Side-chain edits in a minibinder against a GntR family regulator

The starting design was a 72-residue minibinder, modelled with two helices and their connecting loop lying against a GntR family transcriptional regulator from Mycobacteroides abscessus.

Target sequence: MRIRRHAAVADGIAEQIRTGALPAGTRLPTHRALAARHGIAVATASRVYRDLTASGLVVGAPRRGTLVRGLRGFARLAPPRLSAGPRPRARCV

Starting design: SEAEIRRKILRLFRWLRRELRRQGRPTPGSKRRSPAYTYFDLGLNYVVRRQLPELSAAEIDRLVAAIIAENA

Predicted complex (target, then binder):
Amino acid sequence: MRIRRHAAVADGIAEQIRTGALPAGTRLPTHRALAARHGIAVATASRVYRDLTASGLVVGAPRRGTLVRGLRGFARLAPPRLSAGPRPRARCV
Amino acid sequence: SEAEIRRKILRLFRWLRRELRRQGRPTPGSKRRSPAYTYFDLGLNYVVRRQLPELSAAEIDRLVAAIIAENA
């Protein structure tokens, strides 16, 4: 049984993003170039990029193509405390 | 202990999922989708690294992946 080719390509790109082989801000190939590189139809390459965009790993920009998303959005968040359990009524500070 | 660390990571997982959903951004769902690795995985790895700096990169990769797989 063959694995669907768009999924295999998308997982490969996601792995490169995970490992840092494709750092934040990297411009990915055009849809046509990706298709040629992997021996797939251009429509299939477009589906790969749609899936990567839906996963949040990349962002599309007009005339700039598809870019690997960075981590700056997470740096601005304020995570919860990880200390001991709750003290609901005795808190003075 | 690993149990305490996993509880801390699970707390960060739940918080990050809620935060990203509030922003309308992708989070782990119940359905298997391509790609398996997502921006949420990256984000949780980043947050854990900053909140639990005593953990090695290999430990963080393993524990984050496990928490996501168990709770997605």

All structures and outcomes here were computed, and none was confirmed by experiment.

On the binder's first helix, K8, R11, L12 and W15 lined the target loop from L77 to L82, while L16 and L20 met target F74. On the second helix, binder P35 sat among target helix residues including A10 and L52, Y39 lay across target G56 and L57, and Y46 and V47 reached target F74 and P79, respectively. Each mutant was compared with the template, meaning the best design up to that point. Edited positions always belong to the binder.

1. Binding was evaluated for Y to Q at position 39, Y to R at position 46 and L to F at position 52, which together were predicted to hurt it greatly. Both tyrosines had touched target F74, and binder L52 had touched target L82. The mutant could not be placed reliably. Losing aromatic cover over a hydrophobic surface was a plausible cause, but no single edit could be blamed.

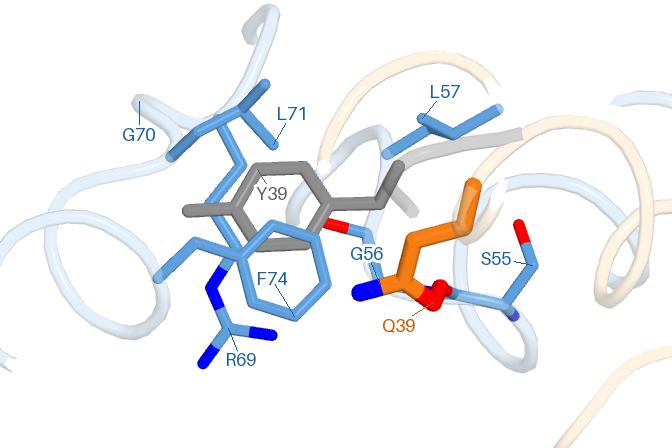
Y to Q at position 39, with the old side chain gray, the new one orange and target residues, including S55, L57 and F74, blue. Only one of the repeated predictions is pictured each time, with dashes for its possible hydrogen bonds; the description keeps to bonds found in a majority of the models.

2. With S to D at position 34, L to F at position 42 and Y to H at position 46, predicted binding was severely compromised. Binder S34 had rested on target A7, and binder L42 and Y46 had shared target L71. No dependable arrangement emerged to show which change mattered.

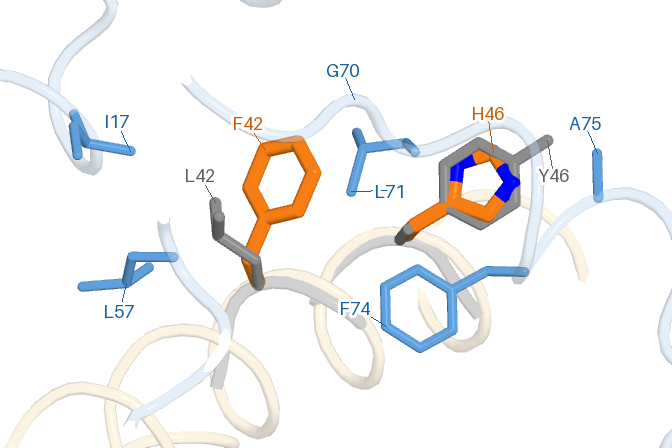
L to F at position 42 and Y to H at position 46, laid onto the template's pose near target I17, L71 and F74.

3. Against the template, S to D at position 34 alone was computed to be far worse. The serine had touched target A7, and the complex became uncertain without it, so this edit was enough for a loss like the previous one. Repulsion between the new carboxylate and nearby target D11 or D51 was one possible reason.

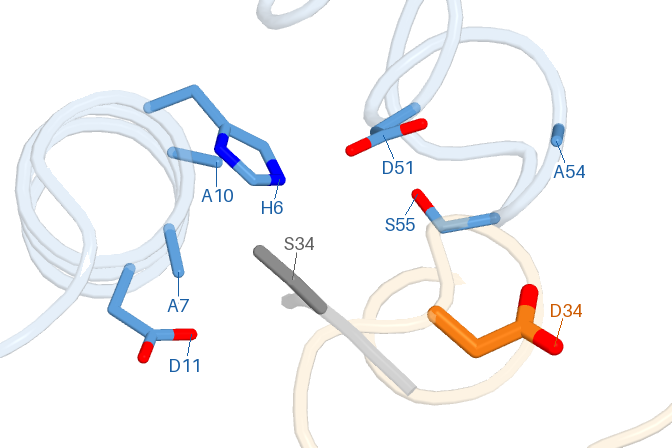
S to D at position 34, laid onto the template's pose near target A7, D11 and D51.

4. The mutant with L to Y at position 42 was predicted to bind about as well as the template and was not kept. Both side chains lay against target L71, suggesting that there was room for a ring but little reward for it.

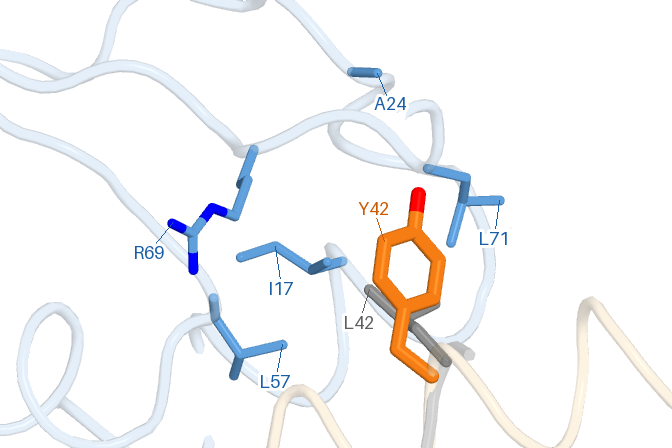
L to Y at position 42, with target I17, L57 and L71.

5. Following L to S at position 12, L to K at position 16 and A to G at position 36, modelled binding was greatly impaired. The leucines had covered target P80, L82 and F74, and the alanine's backbone had hydrogen-bonded to target D11. The mutant had no trustworthy placement. Polar side chains may have suited that nonpolar surface poorly, or glycine may have loosened the second helix.

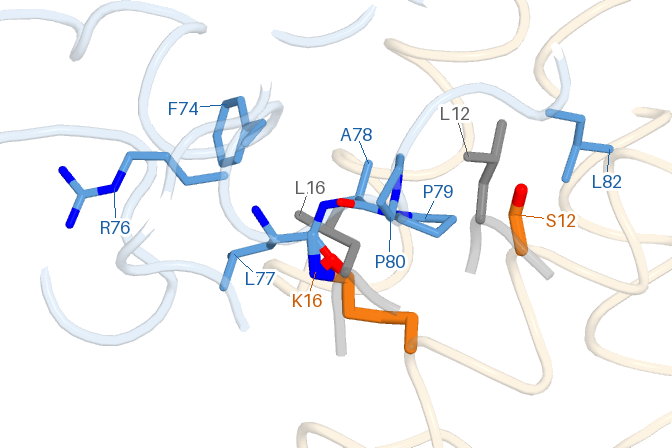
L to S at position 12 and L to K at position 16, with target F74, P80 and L82.

6. For L to I at position 12, the prediction was essentially no change in affinity, and the template stayed. Isoleucine held on to target L82 but lost target P80, while binder Q51 gained contact with target L82. A differently branched hydrophobic residue appeared acceptable here.

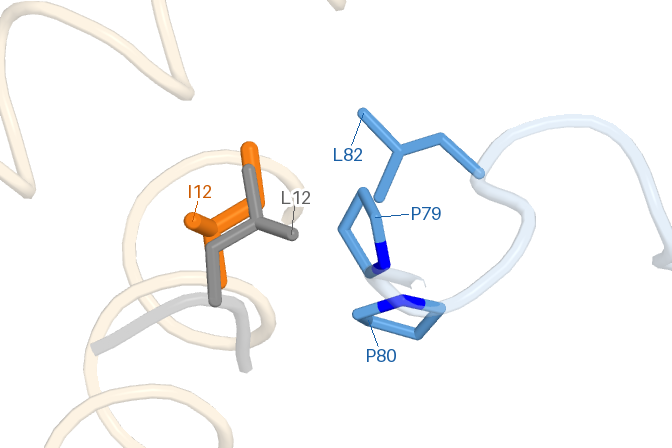
L to I at position 12, with target P79, P80 and L82.

7. The edit R to G at position 33 helped predicted binding, and this mutant became the template. Arginine had made no lasting target contact, and glycine only grazed target D11 and A14. Elsewhere, binder R25 gained hydrogen bonds to the backbone of target T53 and A54 and met target G56, while binder L20, S34 and P35 gave up contacts. Glycine allows backbone angles that other residues resist, so it may have let the loop settle more favorably.

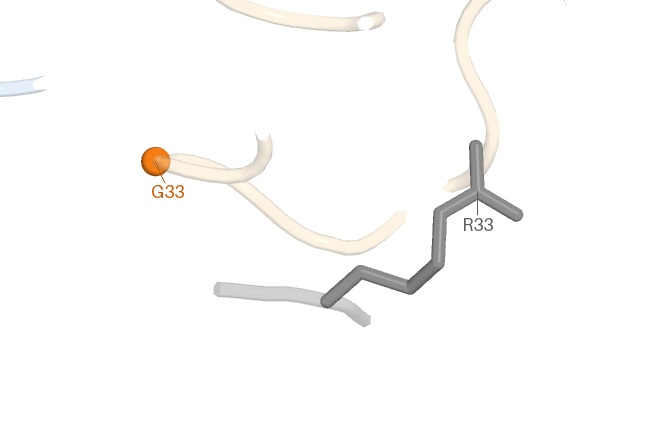
R to G at position 33, with the old binder laid onto the new pose and no target residue near enough to draw.

8. With Y to A at position 46, expected binding was largely untouched, and the edit was not carried forward. The ring had covered target L71, F74 and A75, whereas alanine kept no consistent contact. Binder R50 now reached target A75, perhaps making up part of the difference.

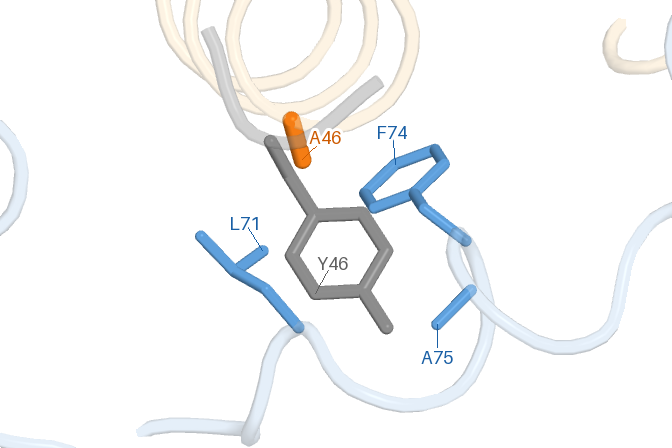
Y to A at position 46, with target L71, F74 and A75.

9. Compared with the template, K to L at position 8 plus D to F at position 41 was computed to be better, and both edits were carried forward. Leucine touched target L82 as lysine had. Phenylalanine lay against target R18, where aspartate had lacked a stable partner, and binder Q51 traded contact with target P79 for a hydrogen bond to the backbone of target P80. Rings can stack favorably on arginine, although this mutant alone could not assign the credit.

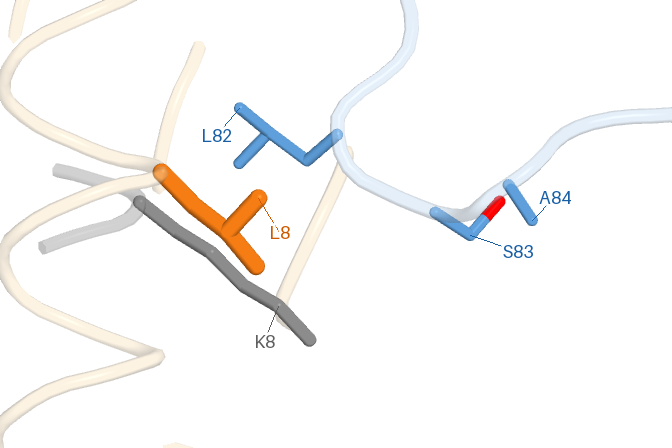
K to L at position 8, with target L82, S83 and A84.

10. The mutant with V to F at position 47 was predicted to bind about equally well, leaving the template in place. Valine had touched only target F74 in this template, and the ring added target L77 and P79. Binder L16, L42 and Y46 lost contacts, however, which may have offset the wider reach.

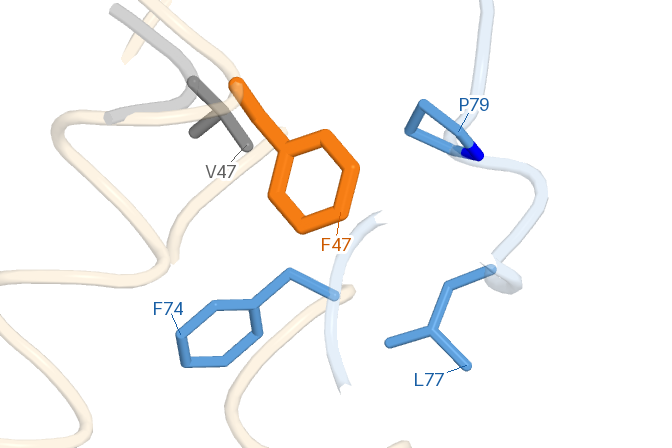
V to F at position 47, with target F74, L77 and P79.

11. Following Y to A at position 46 together with V to F at position 47, the modelled complex showed impaired binding. The new ring again spanned target F74, L77 and P79, but alanine gave up the tyrosine's hold on target L71, R72, F74 and A75. Binder L16 and E19 also lost contacts. Each edit had been tolerated separately, though the alanine only in an earlier template.

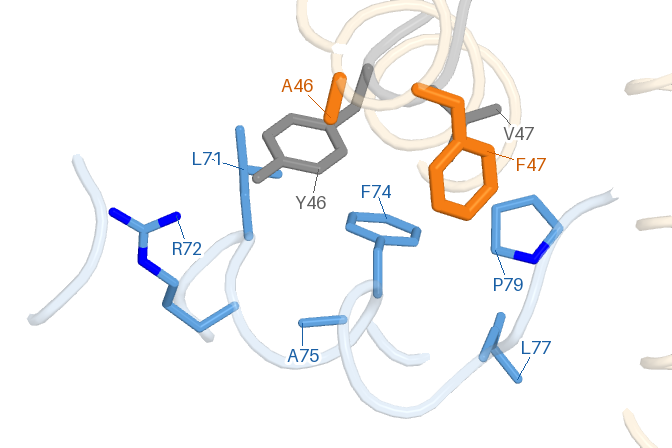
Y to A at position 46 and V to F at position 47, with target L71, F74, L77 and P79.

12. For L to K at position 8, predicted affinity was about the same, and the template kept its leucine. Either residue touched target L82, lysine presumably through its hydrocarbon stem. Since this reversal cost little, the gain in mutant 9 probably came mainly from binder F41.

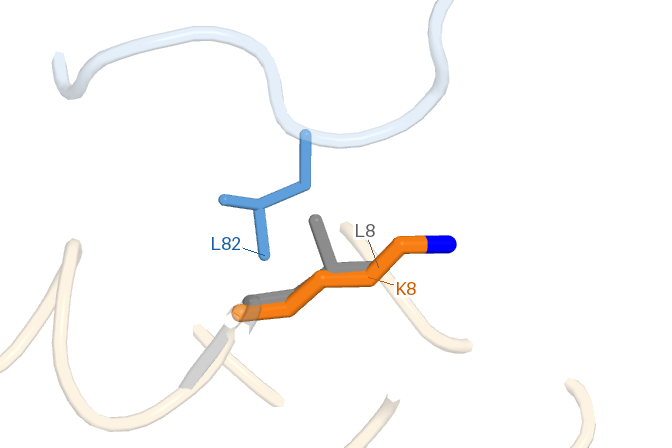
L to K at position 8, beside target L82.

13. Binding was evaluated for I to T at position 5, Y to R at position 39 and L to F at position 42, which hurt it badly in the prediction. Binder I5 had no regular target partner, Y39 had covered target S55, G56, L57 and F74, and L42 had met target R18 and L71. The mutant's placement was unreliable. As in mutant 1, replacing binder Y39 was a reasonable but unproven suspect.

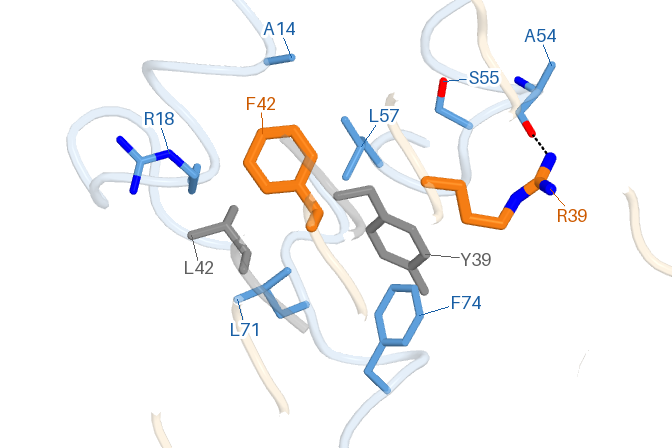
Y to R at position 39 and L to F at position 42, with target R18, L57, L71 and F74.

14. With K to G at position 31, G to S at position 33 and Q to R at position 51, computed binding was compromised. The lysine's salt bridge to target D11 vanished, although serine now touched that residue. Arginine kept the glutamine's hydrogen bond to the backbone of target P80 but not the one to target L82. Either polar loss, or reduced freedom at position 33, could have contributed.

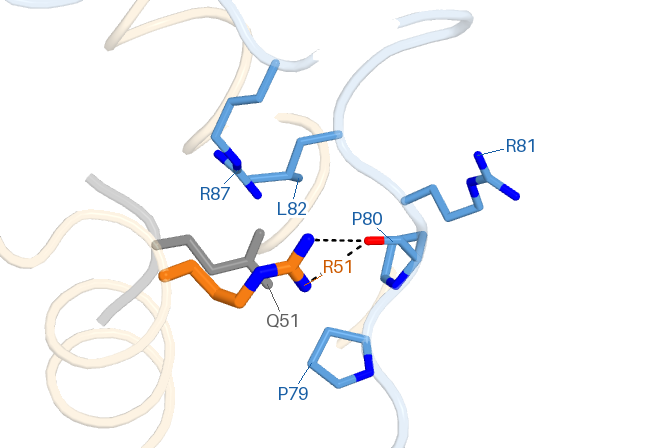
Q to R at position 51, with target P80, R81, L82 and R87.

15. Relative to the template, L to K at position 8 with Y to A at position 46 was predicted to be worse. Lysine preserved the contact with target L82, but alanine left the patch around target L71 and F74. As the lysine alone had been neutral, removing the tyrosine seemed to carry a cost in this setting.

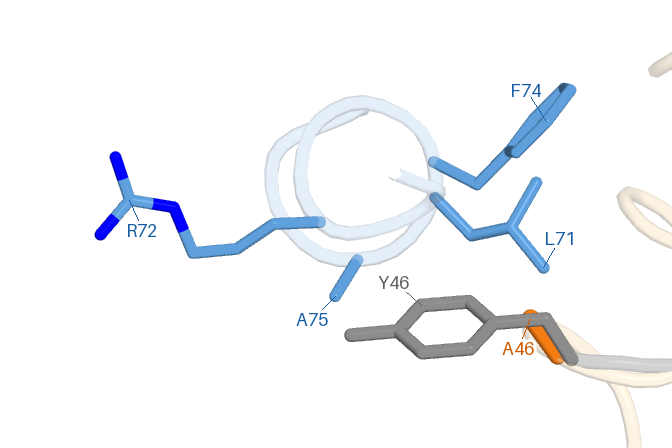
Y to A at position 46, with target L71, R72, F74 and A75.

16. The mutant with L to K at position 8 and R to H at position 25 was predicted to bind far worse. Position 8 still met target L82. Arginine had hydrogen-bonded to the backbone of target T53 and A54, whereas the shorter histidine only brushed that region, and binder Q51 lost its hydrogen bonds too. Given mutant 12, histidine was the likelier cause, suggesting that arginine's reach outweighed any repulsion from nearby target R69.

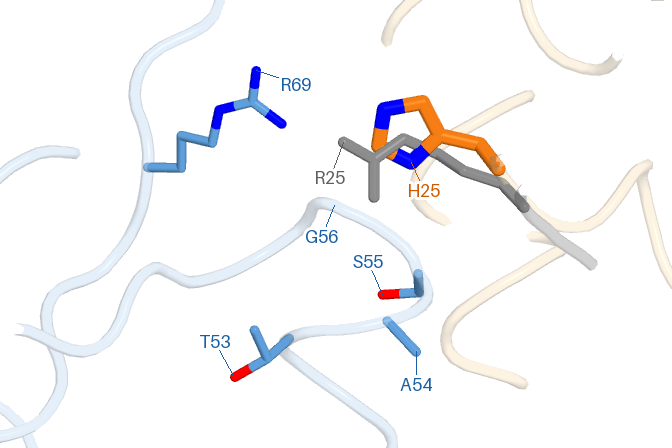
R to H at position 25, with target T53, A54, G56 and R69.

17. Following R to F at position 25 and Y to L at position 39, modelled binding was sharply impaired. Phenylalanine lay on target S55 and G56 but could not supply the arginine's hydrogen bonds. Leucine retained target G56, L57 and F74 while losing target S55. Nonpolar contact seemed a poor substitute for those bonds, though the two edits were not separated.

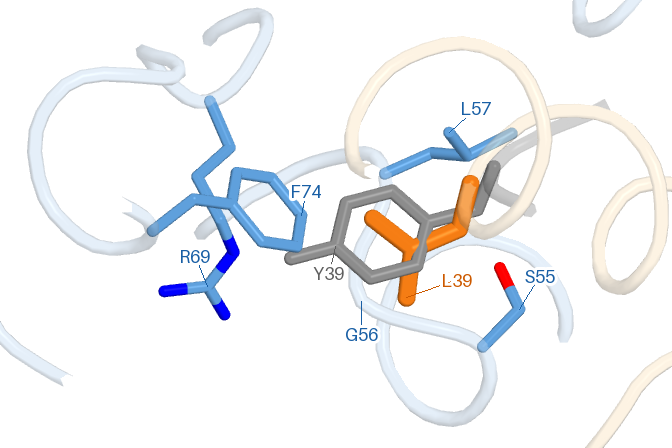
Y to L at position 39, with target S55, G56, L57 and F74.

18. For L to K at position 8, Y to A at position 46 and V to F at position 47, the predicted outcome was a gain of affinity, and this mutant became the template. Lysine stayed on target L82, alanine retained only target L71, and phenylalanine extended from target F74 to L77 and P79. Each edit had been neutral alone and both tested pairs had been worse. The contacts did not explain why the three together did better.

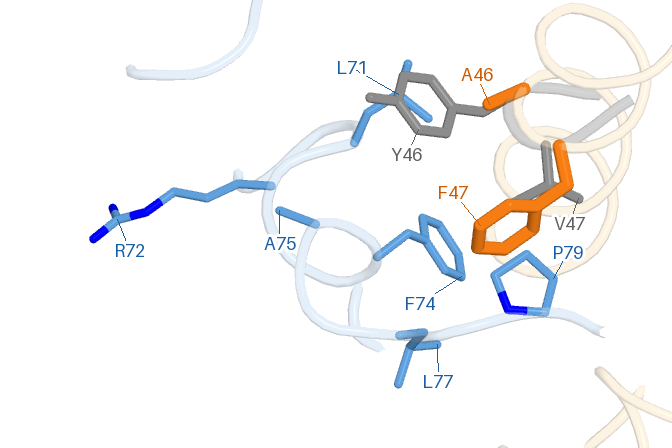
Y to A at position 46 and V to F at position 47, with target L71, F74, L77 and P79.

Mutant 18 was the best design overall, with a confidently modelled interface and far better predicted binding than the start. It differed from the start in carrying G33, F41, A46 and F47.

Final design: SEAEIRRKILRLFRWLRRELRRQGRPTPGSKRGSPAYTYFFLGLNAFVRRQLPELSAAEIDRLVAAIIAENA

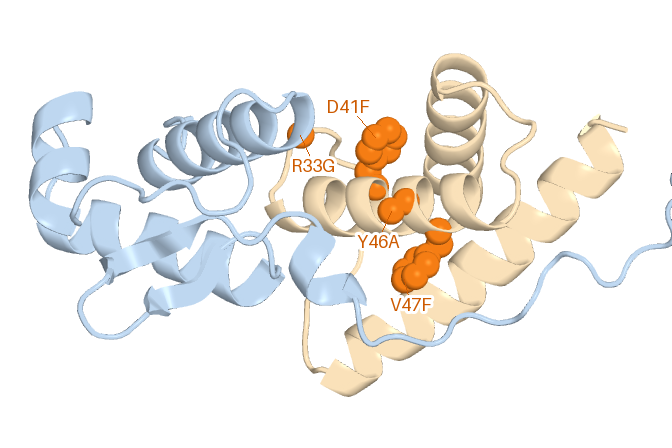
The whole final complex, with the target pale blue, the binder pale orange and side chains that differ from the start as orange spheres.

The predictions favored a binder that laid nonpolar side chains along target F74 and the target loop from L77 to L82. Binder L12, W15, L16 and F47 did this, with isoleucine tolerated at position 12 and either lysine or leucine at position 8. They also favored rings at binder position 39, beside target L57, and position 41, against target R18. Alanine at position 46 and phenylalanine at position 47 helped only together and with binder K8, so they are best treated as a set.

In the binder's loop, the predictions favored glycine at position 33 and a long hydrogen-bond donor, arginine, at position 25. Binder K31 paired with target D11 and binder Q51 bonded to the target backbone, though neither was tested alone. The clearest thing to avoid was aspartate at position 34, followed by replacing R25. Replacing Y39 or making positions 12 and 16 polar also accompanied large predicted losses, always alongside other edits.